A lone tryptophan sits in a loop at the edge of this site, beside two helical stretches that mix acidic, polar and hydrophobic side chains. The target is NAD(P)H-dependent oxidoreductase subunit E from unclassified Chloroflexota, possibly just one domain of it.

Target sequence: MELAKANAIMERYTTWNANEALIPMLQEIQHEYGYIPDVLTALISETFDVPLTQIYGVATFYSDFRALPQAEHRVLLCEGLACYVCGSQELHRTVKEKLGIEYGQTTPDNKFILERANYCFGACQLMPMVEIDHTFYGNVTPERLLELIDQTAKSEGHSSHE

The binder is a 122-residue nanobody whose starting form has no reliably predicted placement on the target.

Starting binder: QVQLVESGGGLVQAGGSLRLSCAASGLTISDYPLGWFRQAPGKEREFVAAIGKLGFTVYADSVKGRFTISRDNSKNTQYLQMNSLKPEDTAVYYCAAARRRIHRDKSYYDYWGQGTQVTVSS

Predicted starting complex, target first:
């Protein structure tokens, strides 16, 4: 994820009353990214001194906001320096071979989007880290990543009514 | 007792560079949003740059692209790298720390250094 655009958006609102800034700021973020990334909610909470629960409350209450990318499932690979040393390059290659997509791309069936983070989540002992659908996994191997992707793909397509 | 001490100021020719340091004692900077302000003679103290605990940065328009704020939590020190200096940058530079959030308004900052002079000759 590229944070420079988010920083530019947030900078314009730093002189605003925080409660008045939240909705228009989230609207601009969604315009740039297609959804409201979790990492940006943490930055907003710290920057504007706003409770994280208030940000999530706004983001989930209004139907115009999306907390997820434009795919059914998101695979987020950590590519911070510590994760890089611990083998995130191999995880990227594994996902590319399995799903046939690059960072920022969605599979043709709209099941998966692949994204990257270039920052540390503050859990260095859990590296390399992967997030799938808001669940974080630490010490992820290529084999485990493939297992997680397969499990995620198999968990959908069921309908309780037809 | 909280103390912020600036260093690294001085005289430099236009187009030159300086790196200001602000060493803290009596507080742990990793817990604080940090900032830099400056005051030219006969003018009010104005915002230069700020950095949050999670790395968000904001700059005054007049210094954007030329100045870089940073922090080294292991040394309990923040820095202001000033490149492409102009005579208009001549001022006393103050470092600051806020208890709650970063802001462009100086009233949000609770701790201040004594200042260091930066003079840019044409």
């Amino acid at each position: 994820m590229e944070l420079a655009k988010a920083n530019a958006i947030m900078e314009r609102y730093t002189t605003w009353n925080a409660n008045e800034a939240l909705i228009p700021m989230l609207q601009e973020i969604q315009h740039e990214y297609g959804y409201i990334p979790d990492v940006l909610t943490a930055l907003i909470s710290e920057t504007f001194d706003v409770p994280l629960t208030q940000i999530y409350g706004v983001a989930t209450f209004y139907s115009d906001f999306r907390a997820l990318p434009q795919a059914e499932h998101r695979v987020l690979l950590c590519e911070g320096l510590a994760c890089y040393v611990c083998g995130s390059q191999e995880l990227h290659r594994t996902v590319k071979e399995k799903l046939g997509i690059e960072y920022g791309q969605t599979t043709p069936d709209n099941k998966f989007i692949l994204e990257r983070a270039n920052y540390c989540f503050g859990a260095c002992q859990l590296m390399p880290m992967v997030e799938i659908d808001h669940t974080f996994y630490g010490n992820v191997t290529p084999e485990r990543l493939l297992e997680l992707i397969d499990q995620t793909a198999k968990s959908e397509g069921h309908s309780s009514h037809e | 007792q909280v103390q912020l001490v600036e260093s690294g100021g001085g005289l430099v020719q236009a187009g030159g560079s300086l790196r200001l340091s602000c060493a803290a004692s009596g507080l742990t900077i990793s817990d604080y949003p940090l900032g830099w302000f400056r005051q030219a003679p006969g003018k009010e103290r104005e915002f230069v740059a700020a950095i949050g605990k999670l790395g968000f940065t904001v700059y005054a328009d007049s210094v954007k692209g030329r100045f870089t704020i940073s922090r080294d939590n292991s040394k309990n020190t923040q820095y202001l790298q000033m490149n492409s200096l102009k005579p208009e940058d001549t001022a006393v530079y103050y470092c600051a720390a806020a208890r709650r959030r970063i802001h462009r308004d100086k009233s949000y900052y609770d701790y201040w250094g004594q200042g260091t002079q930066v003079t840019v000759s044409s």

All structures and outcomes here are model predictions, untested by experiment. Numbering is sequential along each chain, and CDR1, CDR2 and CDR3 are the nanobody's binding loops. Every change is to the binder. Each design is built on and compared with the reference, the best design so far.

## Design 1: three loop positions

Were the binder to carry Leu54Ile in CDR2, with Arg101Asn and Ile102Phe in CDR3, how would it fare? Likely worse than the reference. The changes branch one side chain nearer the backbone, remove a positive charge and add a ring. Neither version docks convincingly, so contacts cannot explain the decline.

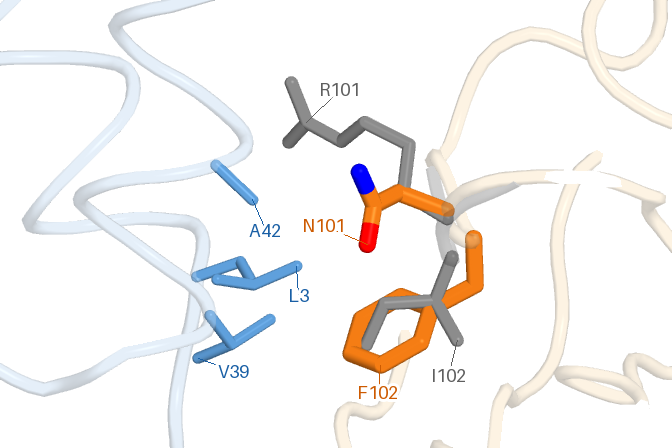
Arg101Asn and Ile102Phe near target Leu3, Val39 and Ala42, with the old binder overlaid on the new pose, old side chains gray, new ones orange and target residues blue. These views use one predicted model apiece and draw its polar contacts as dashes; only those that persist from model to model count as bonds in the text.

## Design 2: valine and leucine

Do Leu54Val and the CDR3 change Arg104Leu leave affinity intact? Yes, predicted affinity is about the same. A credible placement does emerge: binder Val54 rests against the target's Leu43 and Glu46, and binder Leu104 against its Thr14 and Thr15. These nonpolar side chains plausibly suit the carbon-rich parts of that surface, but bring no overall gain, so the starting binder remains the reference.

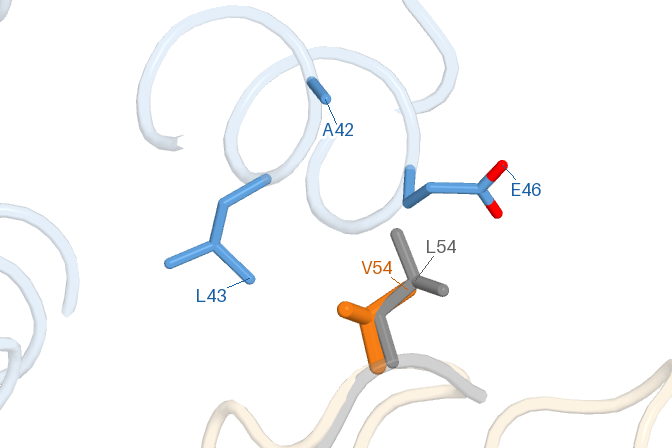
Leu54Val beside target Ala42, Leu43 and Glu46.

## Design 3: neighbors in CDR2

What do Lys53Glu and Leu54Tyr mean for binding? Reduced binding is predicted. The binder's position stays uncertain. Turning a positive charge negative near an acidic helix could be costly, though the bulkier tyrosine might equally be responsible.

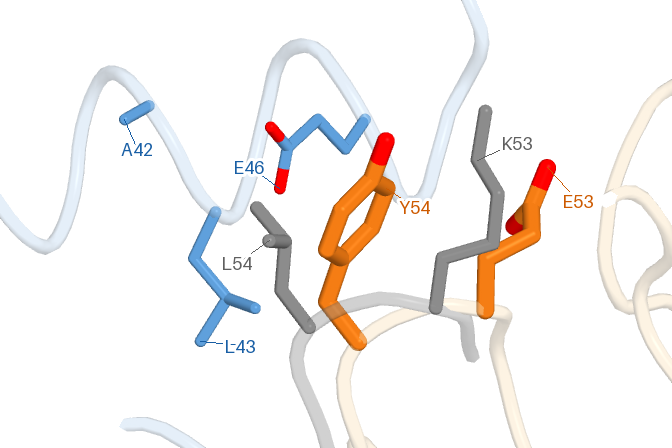
Leu54Tyr and Lys53Glu near target Ala42, Leu43 and Glu46.

## Design 4: two arginines

Assuming a variant with Arg101Asn and Arg104Tyr were built, would it beat the reference? Probably not; it is expected to fall short. CDR3 gives up two positive charges, which may matter against an acidic site, but there are no dependable contacts to check this against.

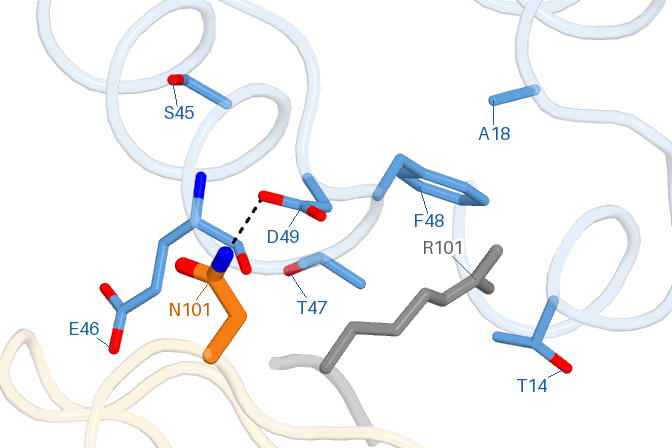
Arg101Asn with target Thr14, Ala18 and Ser45 through Asp49.

## Design 5: aliphatic and hydroxyl groups

How would the binder fare with Leu54Ile, Tyr59Leu and Arg101Thr? Likely worse than the reference. CDR2 loses an aromatic ring, and CDR3 trades a long charged side chain for a short neutral one. With the docking unresolved, the cause is unclear.

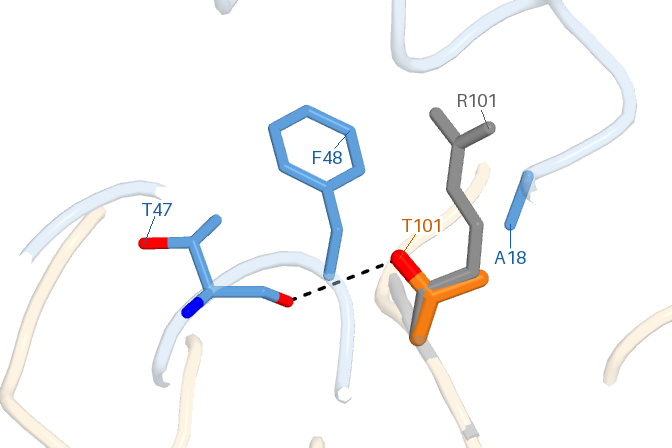
Arg101Thr near target Ala18, Thr47 and Phe48, with the old binder overlaid on the new pose.

## Design 6: positions 59 and 101

Does affinity survive Tyr59Asn and Arg101Leu? No, predicted affinity drops, and the binder still finds no clear seat. Leucine offers a nonpolar surface at position 101 but none of arginine's hydrogen bonding. That loss cannot be separated from shrinking the tyrosine.

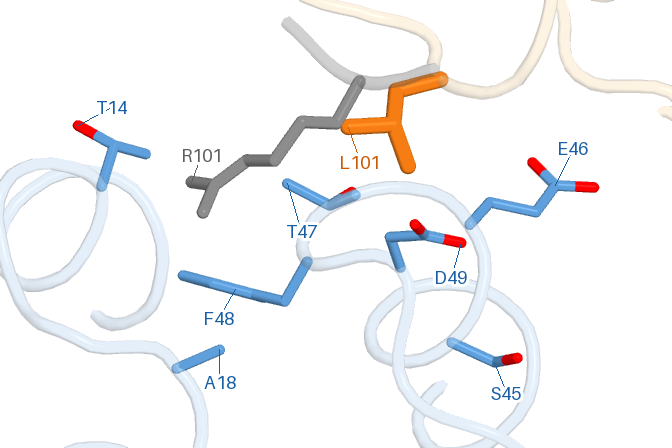
Arg101Leu with target Thr14, Ala18 and Ser45 through Asp49.

## Design 7: proline in CDR3

What is the consequence of Arg101Pro with Arg104Tyr? Weaker binding, by prediction. The same two charges go as in design 4, and proline also restricts the loop's backbone. No trustworthy interface is available to show which matters.

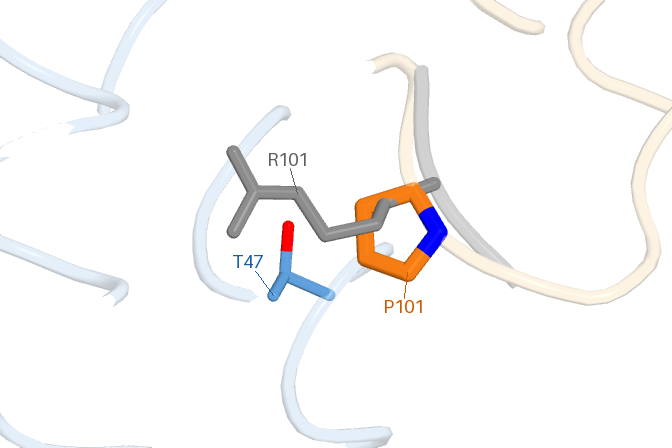
Arg101Pro near target Thr47, with the old binder overlaid on the new pose.

## Design 8: larger side chains

Would a variant with Gly52Ala and Val58Ile in CDR2, plus His103Arg in CDR3, outdo the reference? Probably not; the model puts it behind. Its placement remains doubtful, so crowding from the added bulk is only a guess. An extra positive charge evidently does not guarantee a gain.

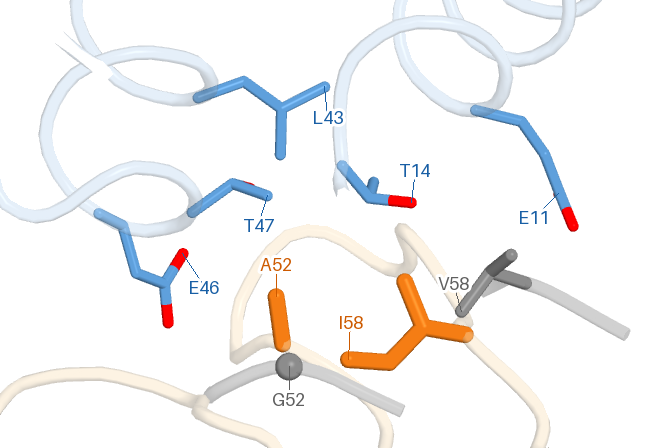
Val58Ile and Gly52Ala near target Glu11, Thr14, Leu43, Glu46 and Thr47.

## Design 9: CDR1 and CDR2

Were the binder to carry Pro33Leu in CDR1 and Leu54Tyr, how would it compare? Likely worse than the reference. Both designs with tyrosine at 54 fall behind, hinting that a large ring fits poorly there. However, each carries a second change and neither yields reliable contacts.

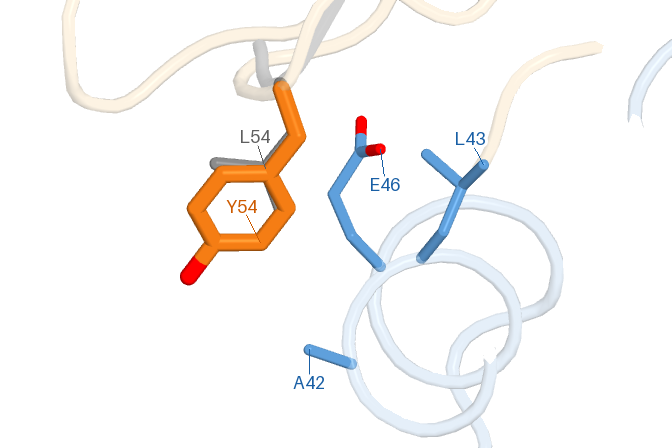
Leu54Tyr beside target Ala42, Leu43 and Glu46.

## Design 10: serine, leucine and glutamate

Do Phe56Ser, Val58Leu and Arg101Glu preserve affinity? No, computed affinity falls. CDR2 loses a broad hydrophobic ring and gains bulk nearby, while CDR3 has a charge reversed. Any of these could hurt, and the unsettled docking cannot distinguish them.

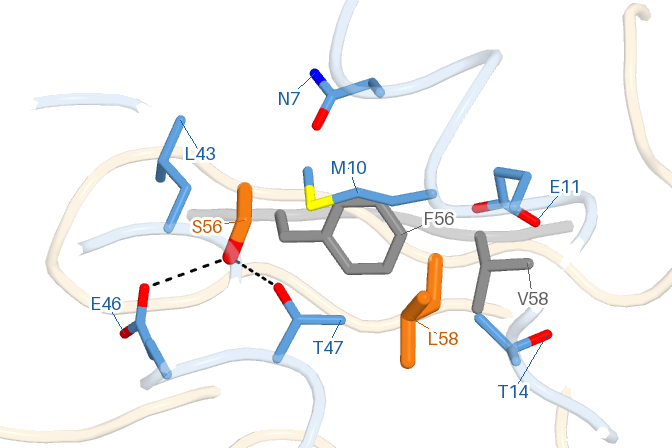
Phe56Ser and Val58Leu near target Asn7, Met10, Glu11, Thr14 and Thr47.

## Design 11: smaller side chains

What do Val58Ala and Arg104Ser do to binding? Enhanced binding is predicted, and this becomes the reference. The binder now takes a definite position, with its Ala58 against the target's Glu11 and its Ser104 just grazing Thr15.

A small residue at 58 may let CDR2 approach the helix more closely. That would fit the declines with isoleucine and leucine there, although none of these changes is tested alone.

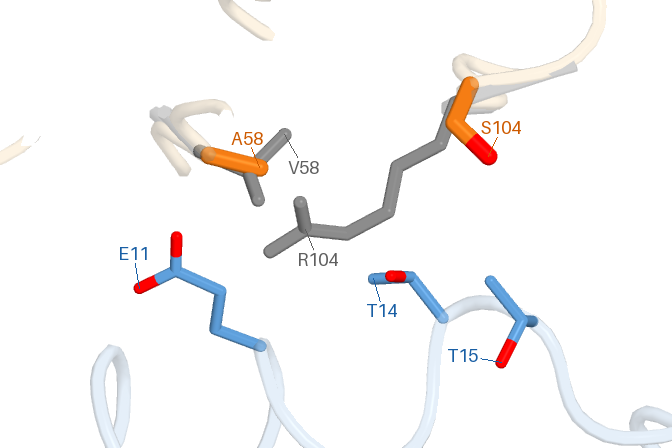
Arg104Ser and Val58Ala with target Glu11, Thr14 and Thr15.

## Design 12: aspartate, tryptophan and leucine

Assuming Tyr59Asp, Arg101Trp and His103Leu were introduced, would the variant beat the reference? Probably not; it is predicted to fall far short, and its placement becomes uncertain.

In the reference, binder Tyr59 makes a backbone-mediated hydrogen bond to target Glu11. Binder Arg101 hydrogen-bonds to the backbone of target Thr14 and lies against Phe48 and Asp49, while binder His103 skims Thr14 and Thr15. Aspartate may repel Glu11, and tryptophan probably cannot reproduce arginine's flexible reach.

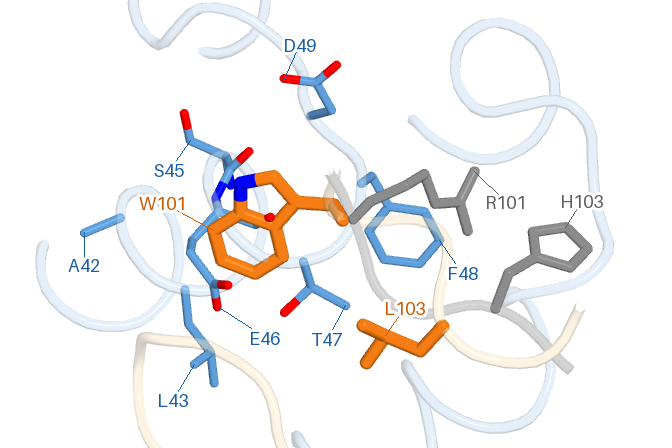
Arg101Trp and His103Leu near target Glu46, Thr47, Phe48 and Asp49, with the variant overlaid on the earlier design's pose.

## Design 13: positions 33, 52 and 58

How would the binder fare with Pro33His, Gly52Ser and Ala58Pro? Likely far worse than the reference. Binder Pro33 and Gly52 only brush target Glu46 beforehand, and binder Ala58 sits against Glu11. Afterward, no placement is dependable. Replacing a flexible glycine and inserting a rigid proline could distort CDR2, though the histidine may contribute too.

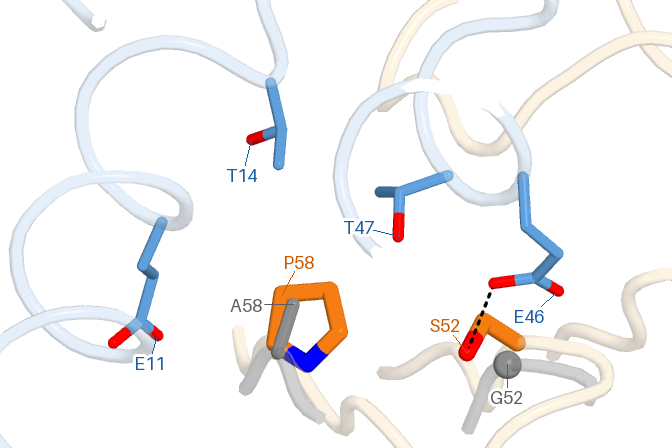
Ala58Pro and Gly52Ser near target Glu11, Thr14, Glu46 and Thr47.

## Design 14: CDR1 and position 53

Do Pro33Arg and Lys53Arg leave affinity as it is? No, predicted affinity actually increases greatly, making this the new reference.

Where proline hardly reaches target Glu46, binder Arg33 lies against it, hydrogen-bonds to its backbone and forms a salt bridge, a pairing of opposite charges. Binder Arg53 keeps lysine's packing and backbone hydrogen bond with Glu46 and adds another salt bridge. Two arginines converging on one acid plausibly explain the gain, though their shares are unknown.

CDR3 adjusts too. Its Arg101 gains a hydrogen bond to the backbone of target Trp16, its Ile102 bonds backbone to backbone with Thr47, and its His103 settles against Thr15. Meanwhile, target Asp49 loses a salt bridge with binder Arg100 and packing with binder Arg101.

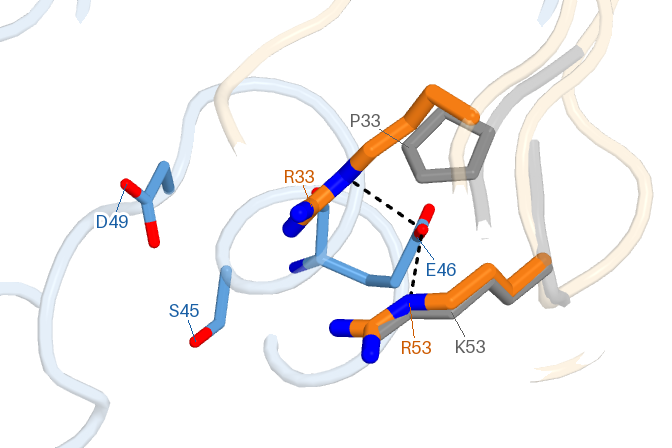
Pro33Arg and Lys53Arg with target Ser45, Glu46 and Asp49.

## Design 15: positions 55, 57 and 100

What follows from Gly55Ser and Thr57Met in CDR2, with Arg100Pro in CDR3? Sharply reduced binding is predicted, with no clear docking. In the reference, binder Gly55 grazes target Asn7, binder Thr57 has a backbone hydrogen bond with Asn7, and binder Arg100 only skims Asp49. Such modest side-chain contacts suggest that the damage comes from altered loop shape, perhaps through losing glycine or adding proline.

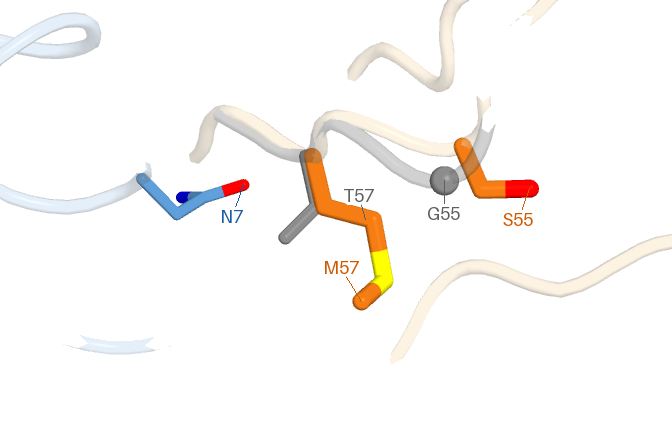
Thr57Met and Gly55Ser near target Asn7, with the variant overlaid on the earlier design's pose.

## Design 16: leucine and phenylalanine

Would a variant with Arg33Leu and Tyr59Phe surpass the reference? Probably not; the prediction leaves it far behind. Binder Leu33 still touches target Glu46 but cannot supply arginine's salt bridge or hydrogen bond. Binder Phe59 retains the backbone hydrogen bond with Glu11.

Elsewhere, binder Leu54 gains a backbone hydrogen bond with Glu46, and binder Ile102 stops packing against Thr47. The lost polar contacts at 33 are the likeliest cause, though the change is not isolated.

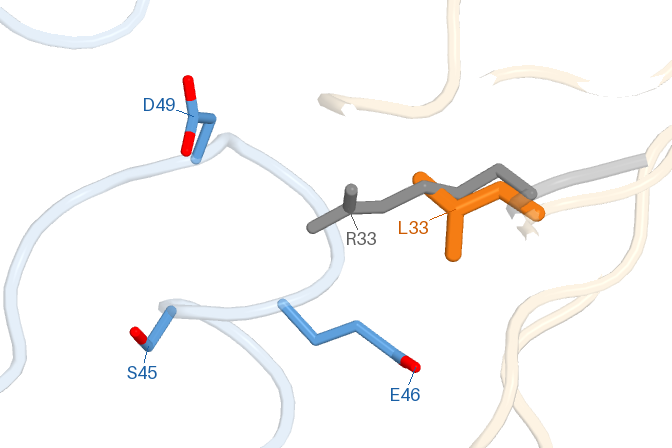
Arg33Leu beside target Ser45, Glu46 and Asp49.

## Design 17: positions 59, 100 and 104

Were the binder to carry Tyr59Phe, Arg100Ser and Ser104Arg, how would it fare? Likely better than the reference, which it replaces. Binder Phe59 keeps the backbone bond with target Glu11, and binder Ser100 grazes Asp49 much as arginine does.

The clear difference is at 104. Serine scarcely meets target Thr15, whereas arginine packs against it, hydrogen-bonds to Thr14 and forms a salt bridge with Glu11. These contacts probably drive the gain. Since this restores the starting residue, design 11 may owe more to Ala58 than to Ser104.

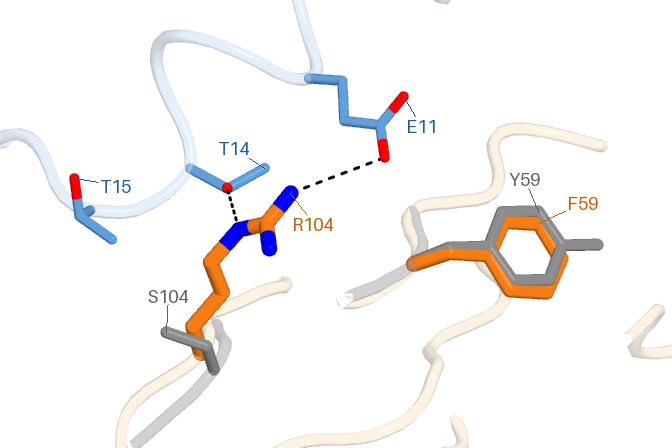
Ser104Arg and Tyr59Phe with target Glu11, Thr14 and Thr15.

## Design 18: all three loops

Do Arg33Asn, Phe56Tyr and Ile102Val leave affinity intact? No, predicted affinity drops steeply, and the placement becomes unreliable.

In the reference, binder Arg33 forms salt bridges with both Glu46 and Asp49 of the target, which neutral asparagine cannot do. Binder Phe56 nestles among target Asn7, Met10, Glu11, Thr14 and Thr47, where an added hydroxyl may not fit. Binder Ile102 packs and bonds with Thr47, and valine offers less surface. All three could contribute.

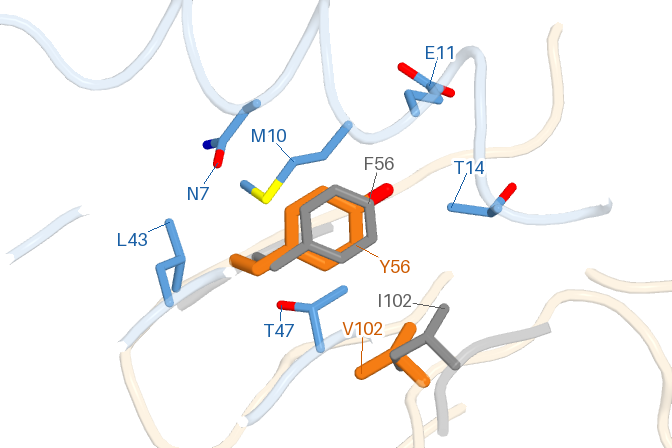
Phe56Tyr and Ile102Val near target Asn7, Met10, Glu11, Thr14, Leu43 and Thr47.

## What the target wants

The best design overall is design 17, which carries Pro33Arg, Lys53Arg, Val58Ala, Tyr59Phe and Arg100Ser. It is predicted to bind far better than the starting nanobody, with a confidently modelled interface.

Final binder: QVQLVESGGGLVQAGGSLRLSCAASGLTISDYRLGWFRQAPGKEREFVAAIGRLGFTAFADSVKGRFTISRDNSKNTQYLQMNSLKPEDTAVYYCAAARSRIHRDKSYYDYWGQGTQVTVSS

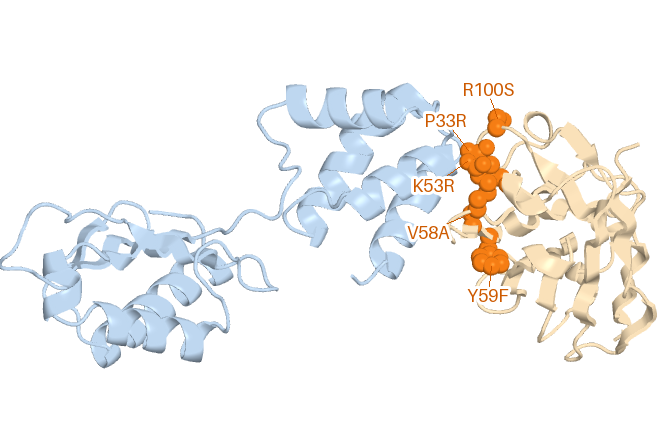
The whole final complex, with the target pale blue, the binder pale orange and side chains that differ from the start as orange spheres.

The predictions favor long, positive side chains aimed at the target's acids. Binder Arg33 and Arg53 converge on Glu46, with Arg33 also reaching Asp49, while binder Arg104 and the framework residue Lys64 pair with Glu11. Binder Arg101 hydrogen-bonds to the backbone of target Thr14 and Trp16 and lies against Phe48. Location appears to matter more than total charge, since the arginine at 100 can go.

Between these charges, the predictions favor compact packing. On the binder, that means phenylalanine at 56 against the helix bearing target Met10, an aliphatic residue at 54 by Leu43, a small alanine at 58 by Glu11, isoleucine at 102 on Thr47 and histidine at 103 on Thr15. Backbone hydrogen bonds link binder positions 57, 59 and 102 to target Asn7, Glu11 and Thr47, so loop shape probably matters too.

The predictions disfavor giving up Arg33 or Arg101, adding acids at binder positions 53, 59 or 101, putting bulk at 54 or 58, replacing Phe56 or the glycines at 52 and 55, and inserting proline at 58, 100 or 101. Every design combines changes, so these preferences are inferences from patterns across designs.